# Substitutions in a minibinder against an autophagy-related protein

The target was an autophagy-related protein from Sar, possibly a single domain of it.

Target sequence: MSLKETVPFEKRAAEASRILSKYPDRVPVICEKAPRTNLPEIEKKKFLVPGSMLCGEFKYIVHKHIQQAANGTGLAADQVIYLFTTNGRSNTAVKTGALMSEIYDGYKSDDGFLYIAYSAENTLG

Starting binder sequence: MSERDKEIEKALEVLRKYGKYDDAEIIEKLVKAKKEGNKEEYKKLKKEFFEILVKYPSGAAENENDEAYKQDYALMRALDIVDRALRQ

This is the structural model for those sequences.
């Protein structure tokens, strides 16, 4: 189940506000499996990433977490992973050369979290 | 010792204080690789460093007064200092 479906908006917004206050160099990210991909669900969905991190660096982290969730059961190390923003209004492929702070500022959700979906395909479906 | 080097050393002391010796060793090697111009080693170790960066918060803390929360905060601040220093 998606985090938005299990946690009320006001609790999510309060948490994002606390994170931004306590960790000014980090941006709060929720990363979840896209609905139609056959990739495994990652165990850790909430990331506090440095705003200066490139999206390509974050993609590497997500790829590692997917491999860990697969636990050797069919995910090739060279499997290509695509990341998309899913802020509820639009879904946009993230550019690997963009800073996570830039993606956050442009695509954060109304609750203050940046939502990213990962997929094995260059589309959410 | 440069200001950058001093900040990294202070950050390493924080990691060691909380028993994060393997993480501190990775950072030491990463800094050495950068200073020596060893681009292949730096690139390899930078990936390990990214994994360290996002380990926190650990999820062990129940509230802001918990020692685990204070540890997570100190570790995250130290790691952010290292990241900033290495990107300059």
């Amino acid at each position: 189940m998606s985090l938005k479906e299990t946690v009320p908006f006001e609790k999510r917004a309060a948490e994002a506000s606390r994170i931004l206050s306590k960790y000014p160099d980090r941006v709060p990210v929720i990363c979840e499996k896209a609905p139609r991909t056959n990739l495994p669900e990652i165990e850790k969905k909430k990331f506090l990433v440095p705003g200066s991190m490139l999206c390509g660096e974050f993609k590497y982290i997500v790829h590692k977490h997917i491999q860990q969730a697969a636990n050797g059961t069919g995910l090739a190390a060279d499997q290509v992973i695509y990341l998309f923003t899913t802020n509820g209004r639009s879904n946009t492929a993230v550019k690997t050369g963009a800073l996570m702070s830039e993606i956050y500022d442009g695509y954060k959700s109304d609750d203050g979290f940046l939502y990213i979906a990962y997929s094995a395909e260059n589309t959410l479906g | 010792m440069s200001e950058r080097d001093k900040e990294i050393e202070k950050a390493l002391e924080v990691l060691r204080k909380y028993g994060k010796y393997d993480d501190a060793e990775i950072i030491e090697k990463l800094v050495k690789a950068k200073k020596e111009g060893n681009k292949e080693e730096y690139k390899k170790l930078k990936k390990e460093f990214f994994e360290i960066l996002v380990k926190y918060p650990s999820g062990a803390a129940e509230n802001e007064n918990d020692e685990a929360y204070k540890q997570d905060y100190a570790l995250m601040r130290a790691l952010d200092i290292v990241d900033r220093a290495l990107r300059q």

All structures and outcomes here were computed from models of the interface, not measured.

## Variant 1

The binder received asparagine in place of Tyr73 and threonine in place of Arg87, both in helix 4. Tyr73 had rested against target Lys22 and Tyr23, while Arg87 had hydrogen-bonded to target Ser52 and formed a salt bridge with Glu57.

The variant was a poorer predicted binder than the start, which remained the running best. Asn73 hydrogen-bonded to target Tyr23, but Thr87 had no stable partner, probably for lack of reach.

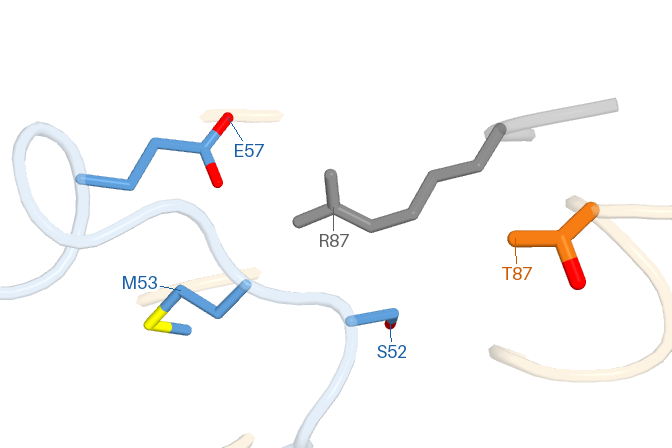
Threonine (orange) in place of binder Arg87 (gray), with target Ser52, Met53 and Glu57 in blue. Throughout, dashed lines are the polar contacts of just the one model drawn; the discussion ignores those that don't recur across predictions.

## Variant 2

Glutamate went in place of Val54, valine in place of Leu79 and asparagine in place of Arg87. Val54, in helix 3, had lain against target Phe47 and Ile61; Leu79, in helix 4, had grazed target Arg26.

The predicted effect was negative. Glu54 added bonds to target Lys44 and His65, but Asn87 only brushed Ser52. Placing charge beside hydrophobic residues, or losing the arginine's bonds, may have outweighed the gains.

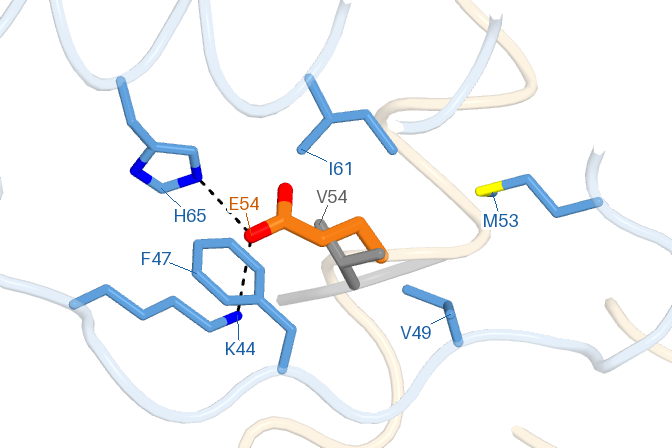
Glutamate in place of Val54, with target Lys44, Phe47, Ile61 and His65.

## Variant 3

This variant had aspartate in place of Glu51 and glutamine in place of Glu64. Glu51, in helix 3, had hydrogen-bonded to target Tyr60; loop residue Glu64 had skimmed target Arg18 and Lys22.

The prediction was essentially unchanged, and neither substitution was kept. Asp51 formed a salt bridge with target Lys64, plausibly an even trade of polar interactions, and Gln64 made no lasting contact.

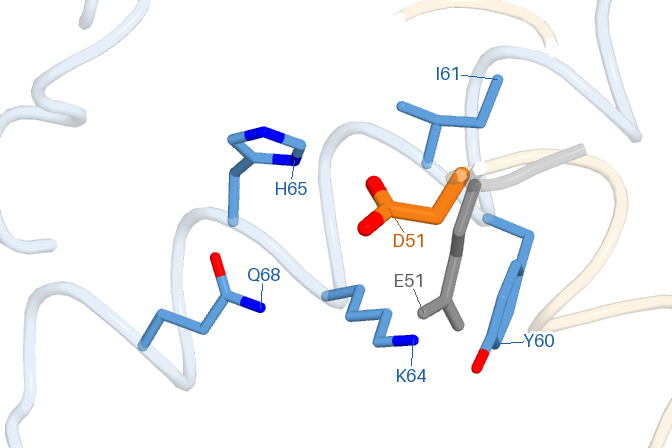
Aspartate in place of Glu51, with target Tyr60 and Lys64.

## Variant 4

Helix 4 took histidine in place of Tyr73, glutamate in place of Asp83 and tyrosine in place of Arg87. Asp83 and Arg87 had both hydrogen-bonded to target Ser52.

The modelled interface deteriorated. Glu83 kept its bond and His73 bonded to target Tyr23, but Tyr87 found no partner. A neutral ring presumably could not replace the flexible, charged arginine.

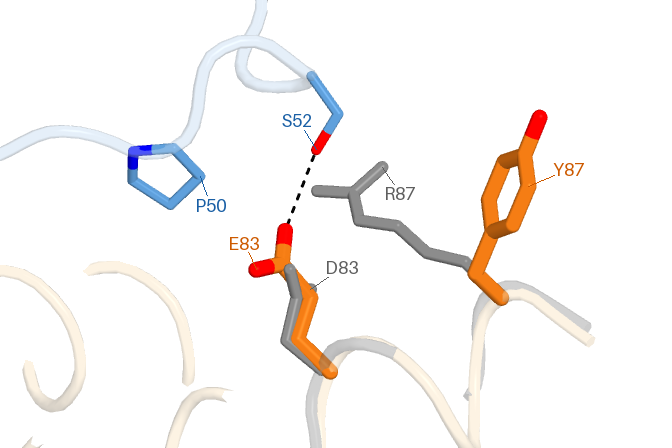
Tyrosine in place of Arg87 and glutamate in place of Asp83 near target Pro50 and Ser52, with the old binder overlaid on the new pose.

## Variant 5

Valine went in place of Pro57 and glutamine in place of Glu64. Pro57, in a loop, had sat against target Leu48.

This variant came out far behind in the prediction. The binder shifted, and Val57 met target Ile61 instead. Since Gln64 had been tolerated in variant 3, the likelier cause was losing proline, whose ring may shape the loop.

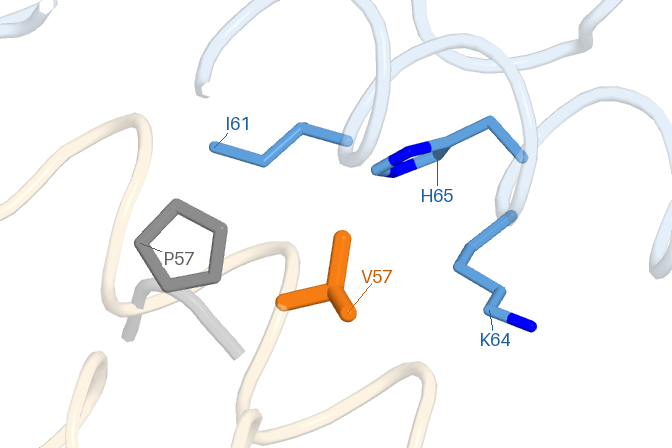
Valine in place of Pro57 near target Ile61, Lys64 and His65, with the old binder overlaid on the new pose.

## Variant 6

Valine in place of Pro57 was paired with proline in place of Asp80. That helix 4 aspartate had formed a salt bridge with target Arg26, close to the like-charged Asp25.

Predicted binding diminished sharply. The binder docked differently, with both new residues against target Tyr60. Proline lacks the backbone hydrogen that a helix needs, so it may have compounded the loop change.

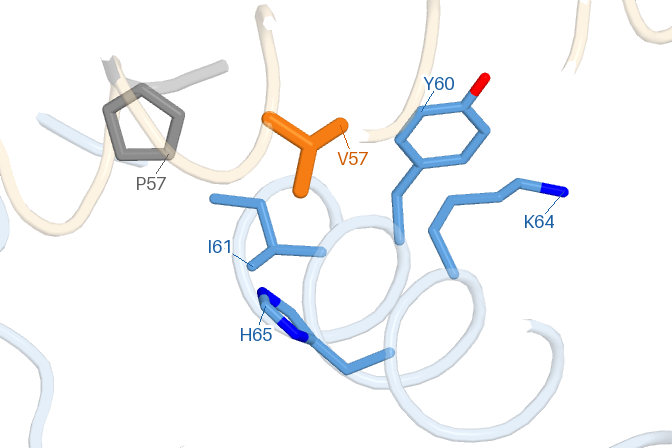
Valine in place of Pro57 near target Tyr60, Ile61 and Lys64, with the old binder overlaid on the new pose.

## Variant 7

Arginine went in place of Lys47, glutamine in place of Leu53 and isoleucine in place of Arg84. In helix 3, Lys47 had leaned on target Tyr60, and Leu53 on target Pro50 while its backbone hydrogen-bonded to Arg26. Arg84, in helix 4, had paired with target Asp25.

The result was a poorer predicted binder. Arg47 and Gln53 kept their packing partners, but the backbone bond at 53 and the salt bridge at 84 disappeared. Either loss could have mattered.

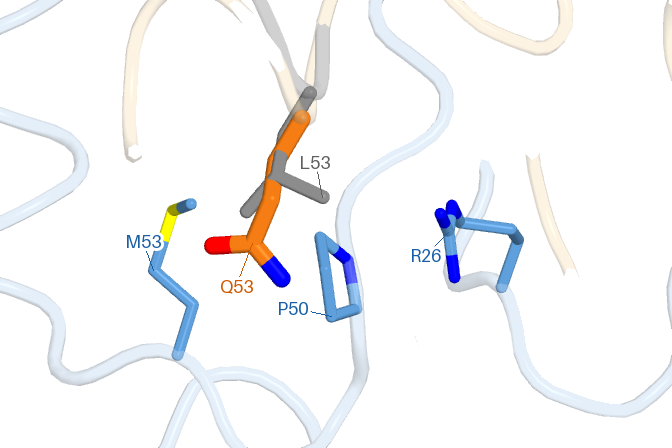
Glutamine in place of Leu53, with target Arg26, Pro50 and Met53.

## Variant 8

The substitutions were tyrosine in place of Leu53 and glutamate in place of Tyr69, a helix 4 residue in faint contact with target Lys22 and Tyr23.

The predicted effect was strongly negative. Glu69 gained a salt bridge to target Lys22, while Tyr53 lay against Arg26 and Pro50 without the backbone bond. The ring may have been too bulky, though its effect was not isolated.

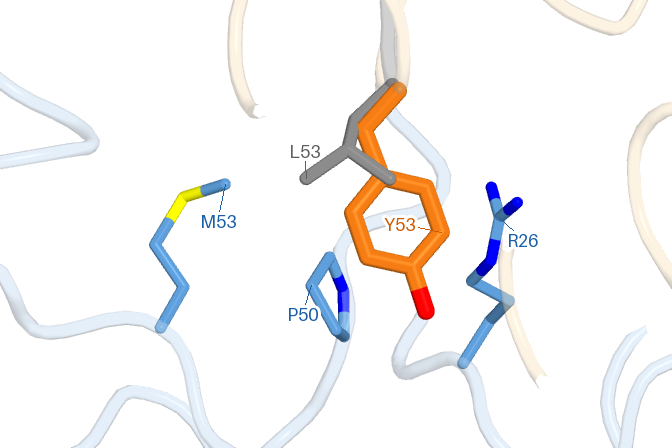
Tyrosine in place of Leu53, with target Arg26, Pro50 and Met53.

## Variant 9

The binder took tyrosine in place of Lys47, arginine in place of Glu64 and phenylalanine in place of Leu79. Of these, only Lys47 had made substantial contact, with target Tyr60.

The variant came out behind in the prediction. Tyr47 still met target Tyr60, while Arg64 and Phe79 engaged nothing consistently. The cost was perhaps indirect, as binder Arg87 lost hydrogen bonding to the target's Ser52 side chain.

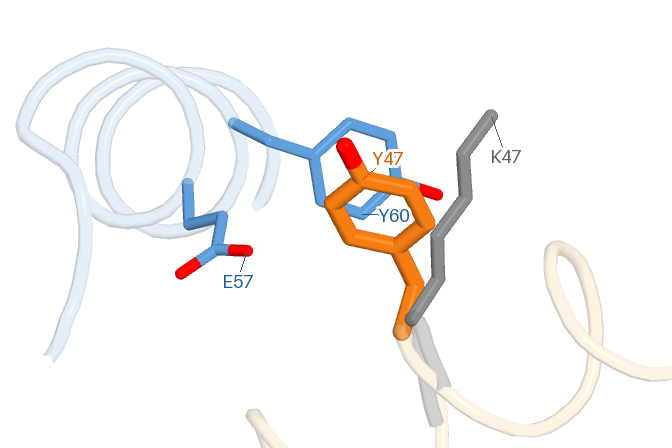
Tyrosine in place of Lys47, with target Glu57 and Tyr60.

## Variant 10

Arginine went in place of Tyr56 and glutamate in place of Asp83. Loop residue Tyr56 had brushed target Arg26 and Leu48, and Asp83 had bonded to target Ser52.

The modelled interface deteriorated severely. The binder sat differently, with neither new residue holding the target. Glu83 had kept its bond in variant 4, so suspicion fell on Arg56, possibly repelled by target Arg26.

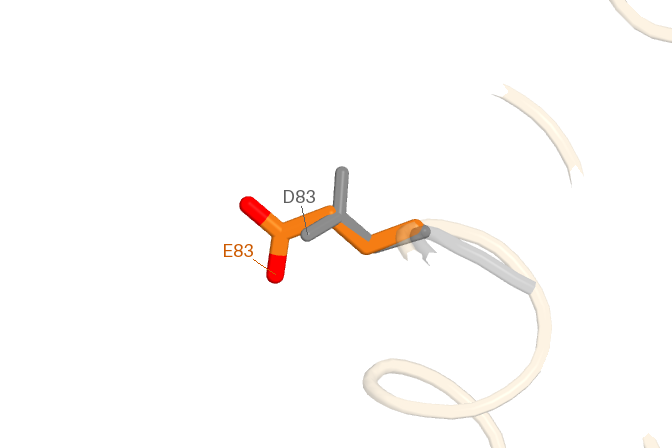
Glutamate in place of Asp83, with the old binder overlaid on the new pose and no target residue near enough to draw.

## Variant 11

Aspartate went in place of both Val54 and Pro57, which together had covered target Phe47, Leu48 and Ile61.

This was a far poorer predicted binder. No reliable pose emerged, so contacts could not be read. Two carboxylates, costly to strip of water, probably suited this hydrophobic surface badly.

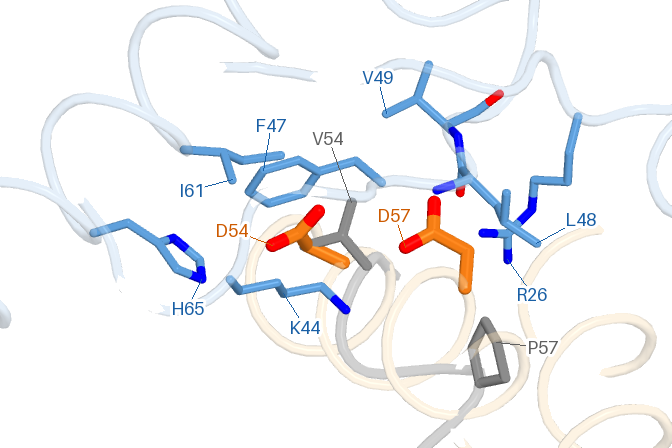
Aspartates in place of Val54 and Pro57, overlaid on the earlier pose near target Phe47, Leu48 and Ile61.

## Variant 12

This variant carried phenylalanine in place of Leu53, glutamine in place of Tyr69 and valine in place of Met76. From helix 4, Met76 had spanned target Tyr23, Arg26 and Leu48.

The combination was predicted to diminish binding. Val76 reached only target Tyr23, and Phe53 touched target Arg26 and Pro50 without the backbone bond. One side chain may have been too short, the other too large.

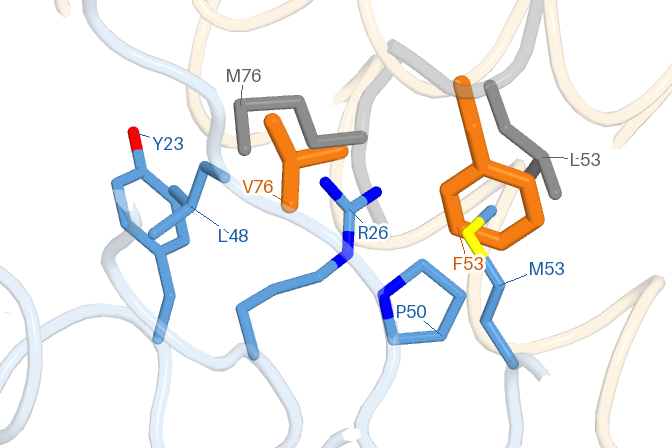
Phenylalanine in place of Leu53 and valine in place of Met76, with target Tyr23, Arg26, Leu48 and Pro50.

## Variant 13

Leucine went in place of Glu51, lysine in place of Arg84 and glutamine in place of Arg87. The old residues had bonded, respectively, to target Tyr60, to Asp25, and to Ser52 and Glu57.

The variant came out ahead in the prediction and became the running best. Leu51 nestled against target Tyr60, Ile61 and Lys64, Lys84 preserved the salt bridge, and Gln87 still hydrogen-bonded to target Ser52. Broader hydrophobic packing was a plausible reason, although no substitution was tested alone.

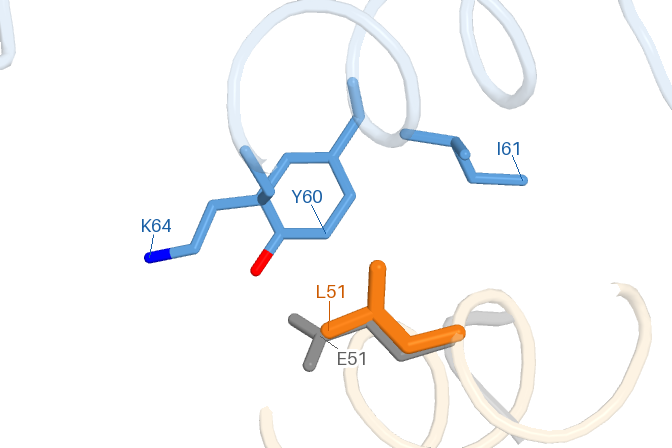
Leucine in place of Glu51, with target Tyr60, Ile61 and Lys64.

## Variant 14

The new running best received leucine in place of Phe50 and glutamate in place of Asn65. Phe50, in helix 3, had touched target Met53, Glu57 and Ile61; loop residue Asn65 had lacked a regular partner.

The modelled interface improved, and both substitutions were carried forward. Leu50 stayed against target Glu57 and Ile61, and Glu65 remained free. Salt bridges appeared from binder Lys46 to target Glu57 and from binder Glu64 to target Lys22, perhaps reflecting a closer fit.

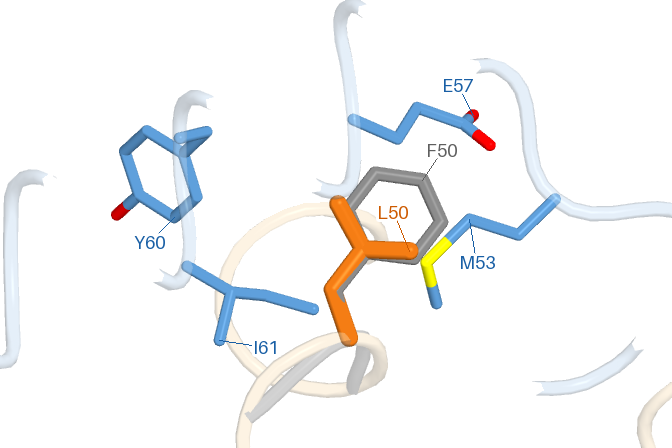
Leucine in place of Phe50, with target Met53, Glu57 and Ile61.

## Variant 15

Helix 4 took valine in place of Met76, phenylalanine in place of Leu79 and glycine in place of Asp83. Met76 had still spanned target Tyr23, Arg26 and Leu48, while the others had made only glancing contacts.

Against variant 14, the predicted effect was negative. Val76 fell short of target Leu48, and binder Leu53 and Glu64 lost their bonds to the target. Reduced packing or a helix loosened by glycine could have been responsible.

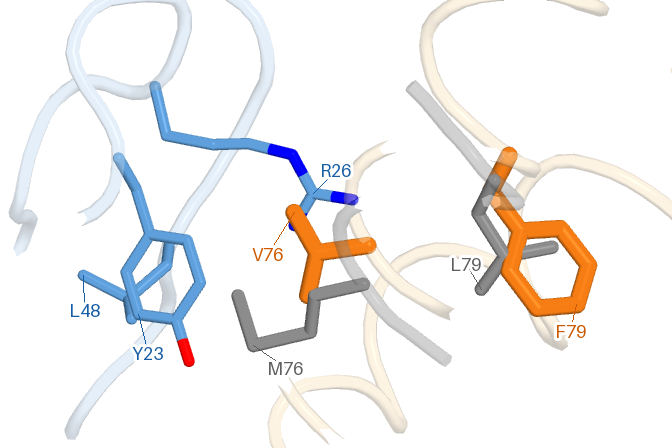
Valine in place of Met76 and phenylalanine in place of Leu79, with target Tyr23, Arg26 and Leu48.

## Variant 16

Phenylalanine went in place of Leu53, histidine in place of Tyr69 and alanine in place of Leu79. In the running best, Tyr69 had lain along target Lys22 and hydrogen-bonded to it.

This made a poorer predicted binder. Phe53 kept the backbone bond and widened its packing to target Arg26 and Met53, but His69 and Ala79 were disengaged. The salt bridges from binder Lys46 and Glu64 vanished, and the looser hold on target Lys22 probably contributed.

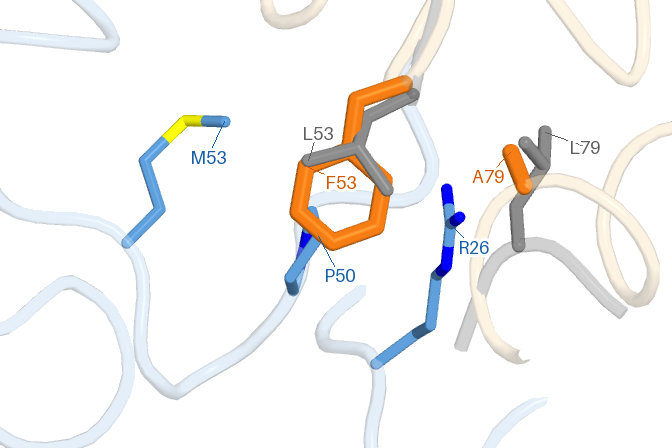
Phenylalanine in place of Leu53 and alanine in place of Leu79, with target Arg26, Pro50 and Met53.

## Variant 17

Helix 3 received phenylalanine in place of Lys47 and threonine in place of Lys55. The former lysine had rested on target Tyr60, and the latter had grazed target Lys44.

The pair came out behind in the prediction. Phe47 retained the packing, and Thr55 added a backbone-to-backbone hydrogen bond with target Leu48. Apart from a lost salt bridge between binder Lys46 and target Glu57, the contacts offered little explanation.

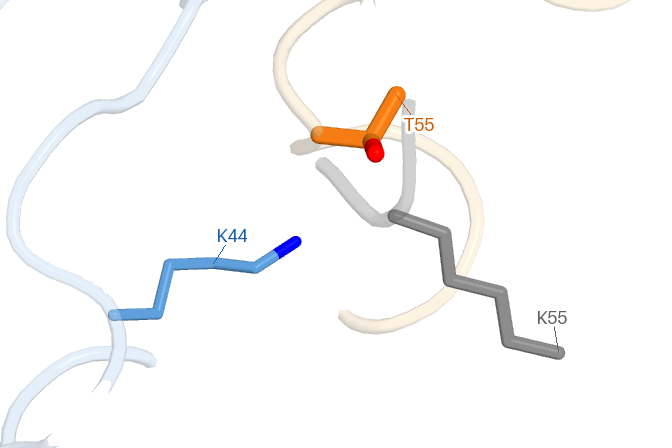
Threonine in place of Lys55, with target Lys44.

## What this target wants from a binder

Variant 14 was the overall best and a far better predicted binder than the start. It carried Leu50, Leu51, Glu65, Lys84 and Gln87.

Final binder sequence: MSERDKEIEKALEVLRKYGKYDDAEIIEKLVKAKKEGNKEEYKKLKKEFLLILVKYPSGAAENEEDEAYKQDYALMRALDIVDKALQQ

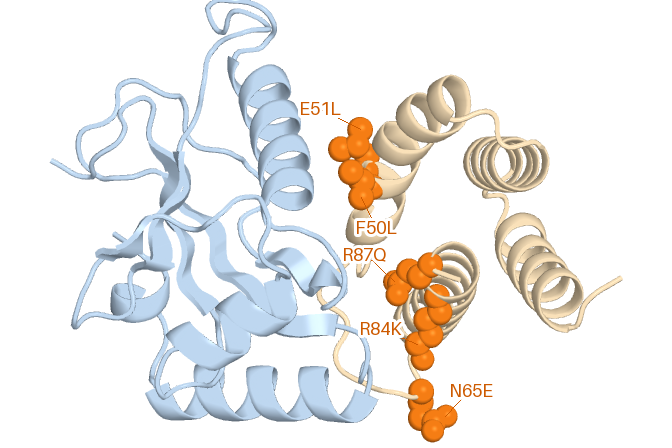
The final complex, with the target pale blue, the binder pale orange and side chains that differ from the start as orange spheres.

In helix 3, the predictions favored aliphatic side chains: Leu50, Leu51 and Val54 around target Ile61 and its neighbours Phe47 and Tyr60, and Leu53 on target Pro50. In the following loop, they favored Pro57 against target Leu48.

In helix 4, they favored aromatic Tyr69 and Tyr73 and the long Met76 over the target surface formed by Lys22, Tyr23 and Arg26. Complementary charges completed the interface, with binder Lys46, Glu64, Asp80 and Lys84 facing target Glu57, Lys22, Arg26 and Asp25, respectively. Binder position 87 seemed to need a polar side chain long enough to hydrogen-bond to target Ser52.

The predictions disfavored binders with acidic residues at 54, aromatics at 47, aromatics or glutamine at 53, valine at 76, proline or glycine in helix 4, or replacements for Tyr56, Pro57 or Tyr69. Every variant combined substitutions, so these preferences for individual positions remained inferences.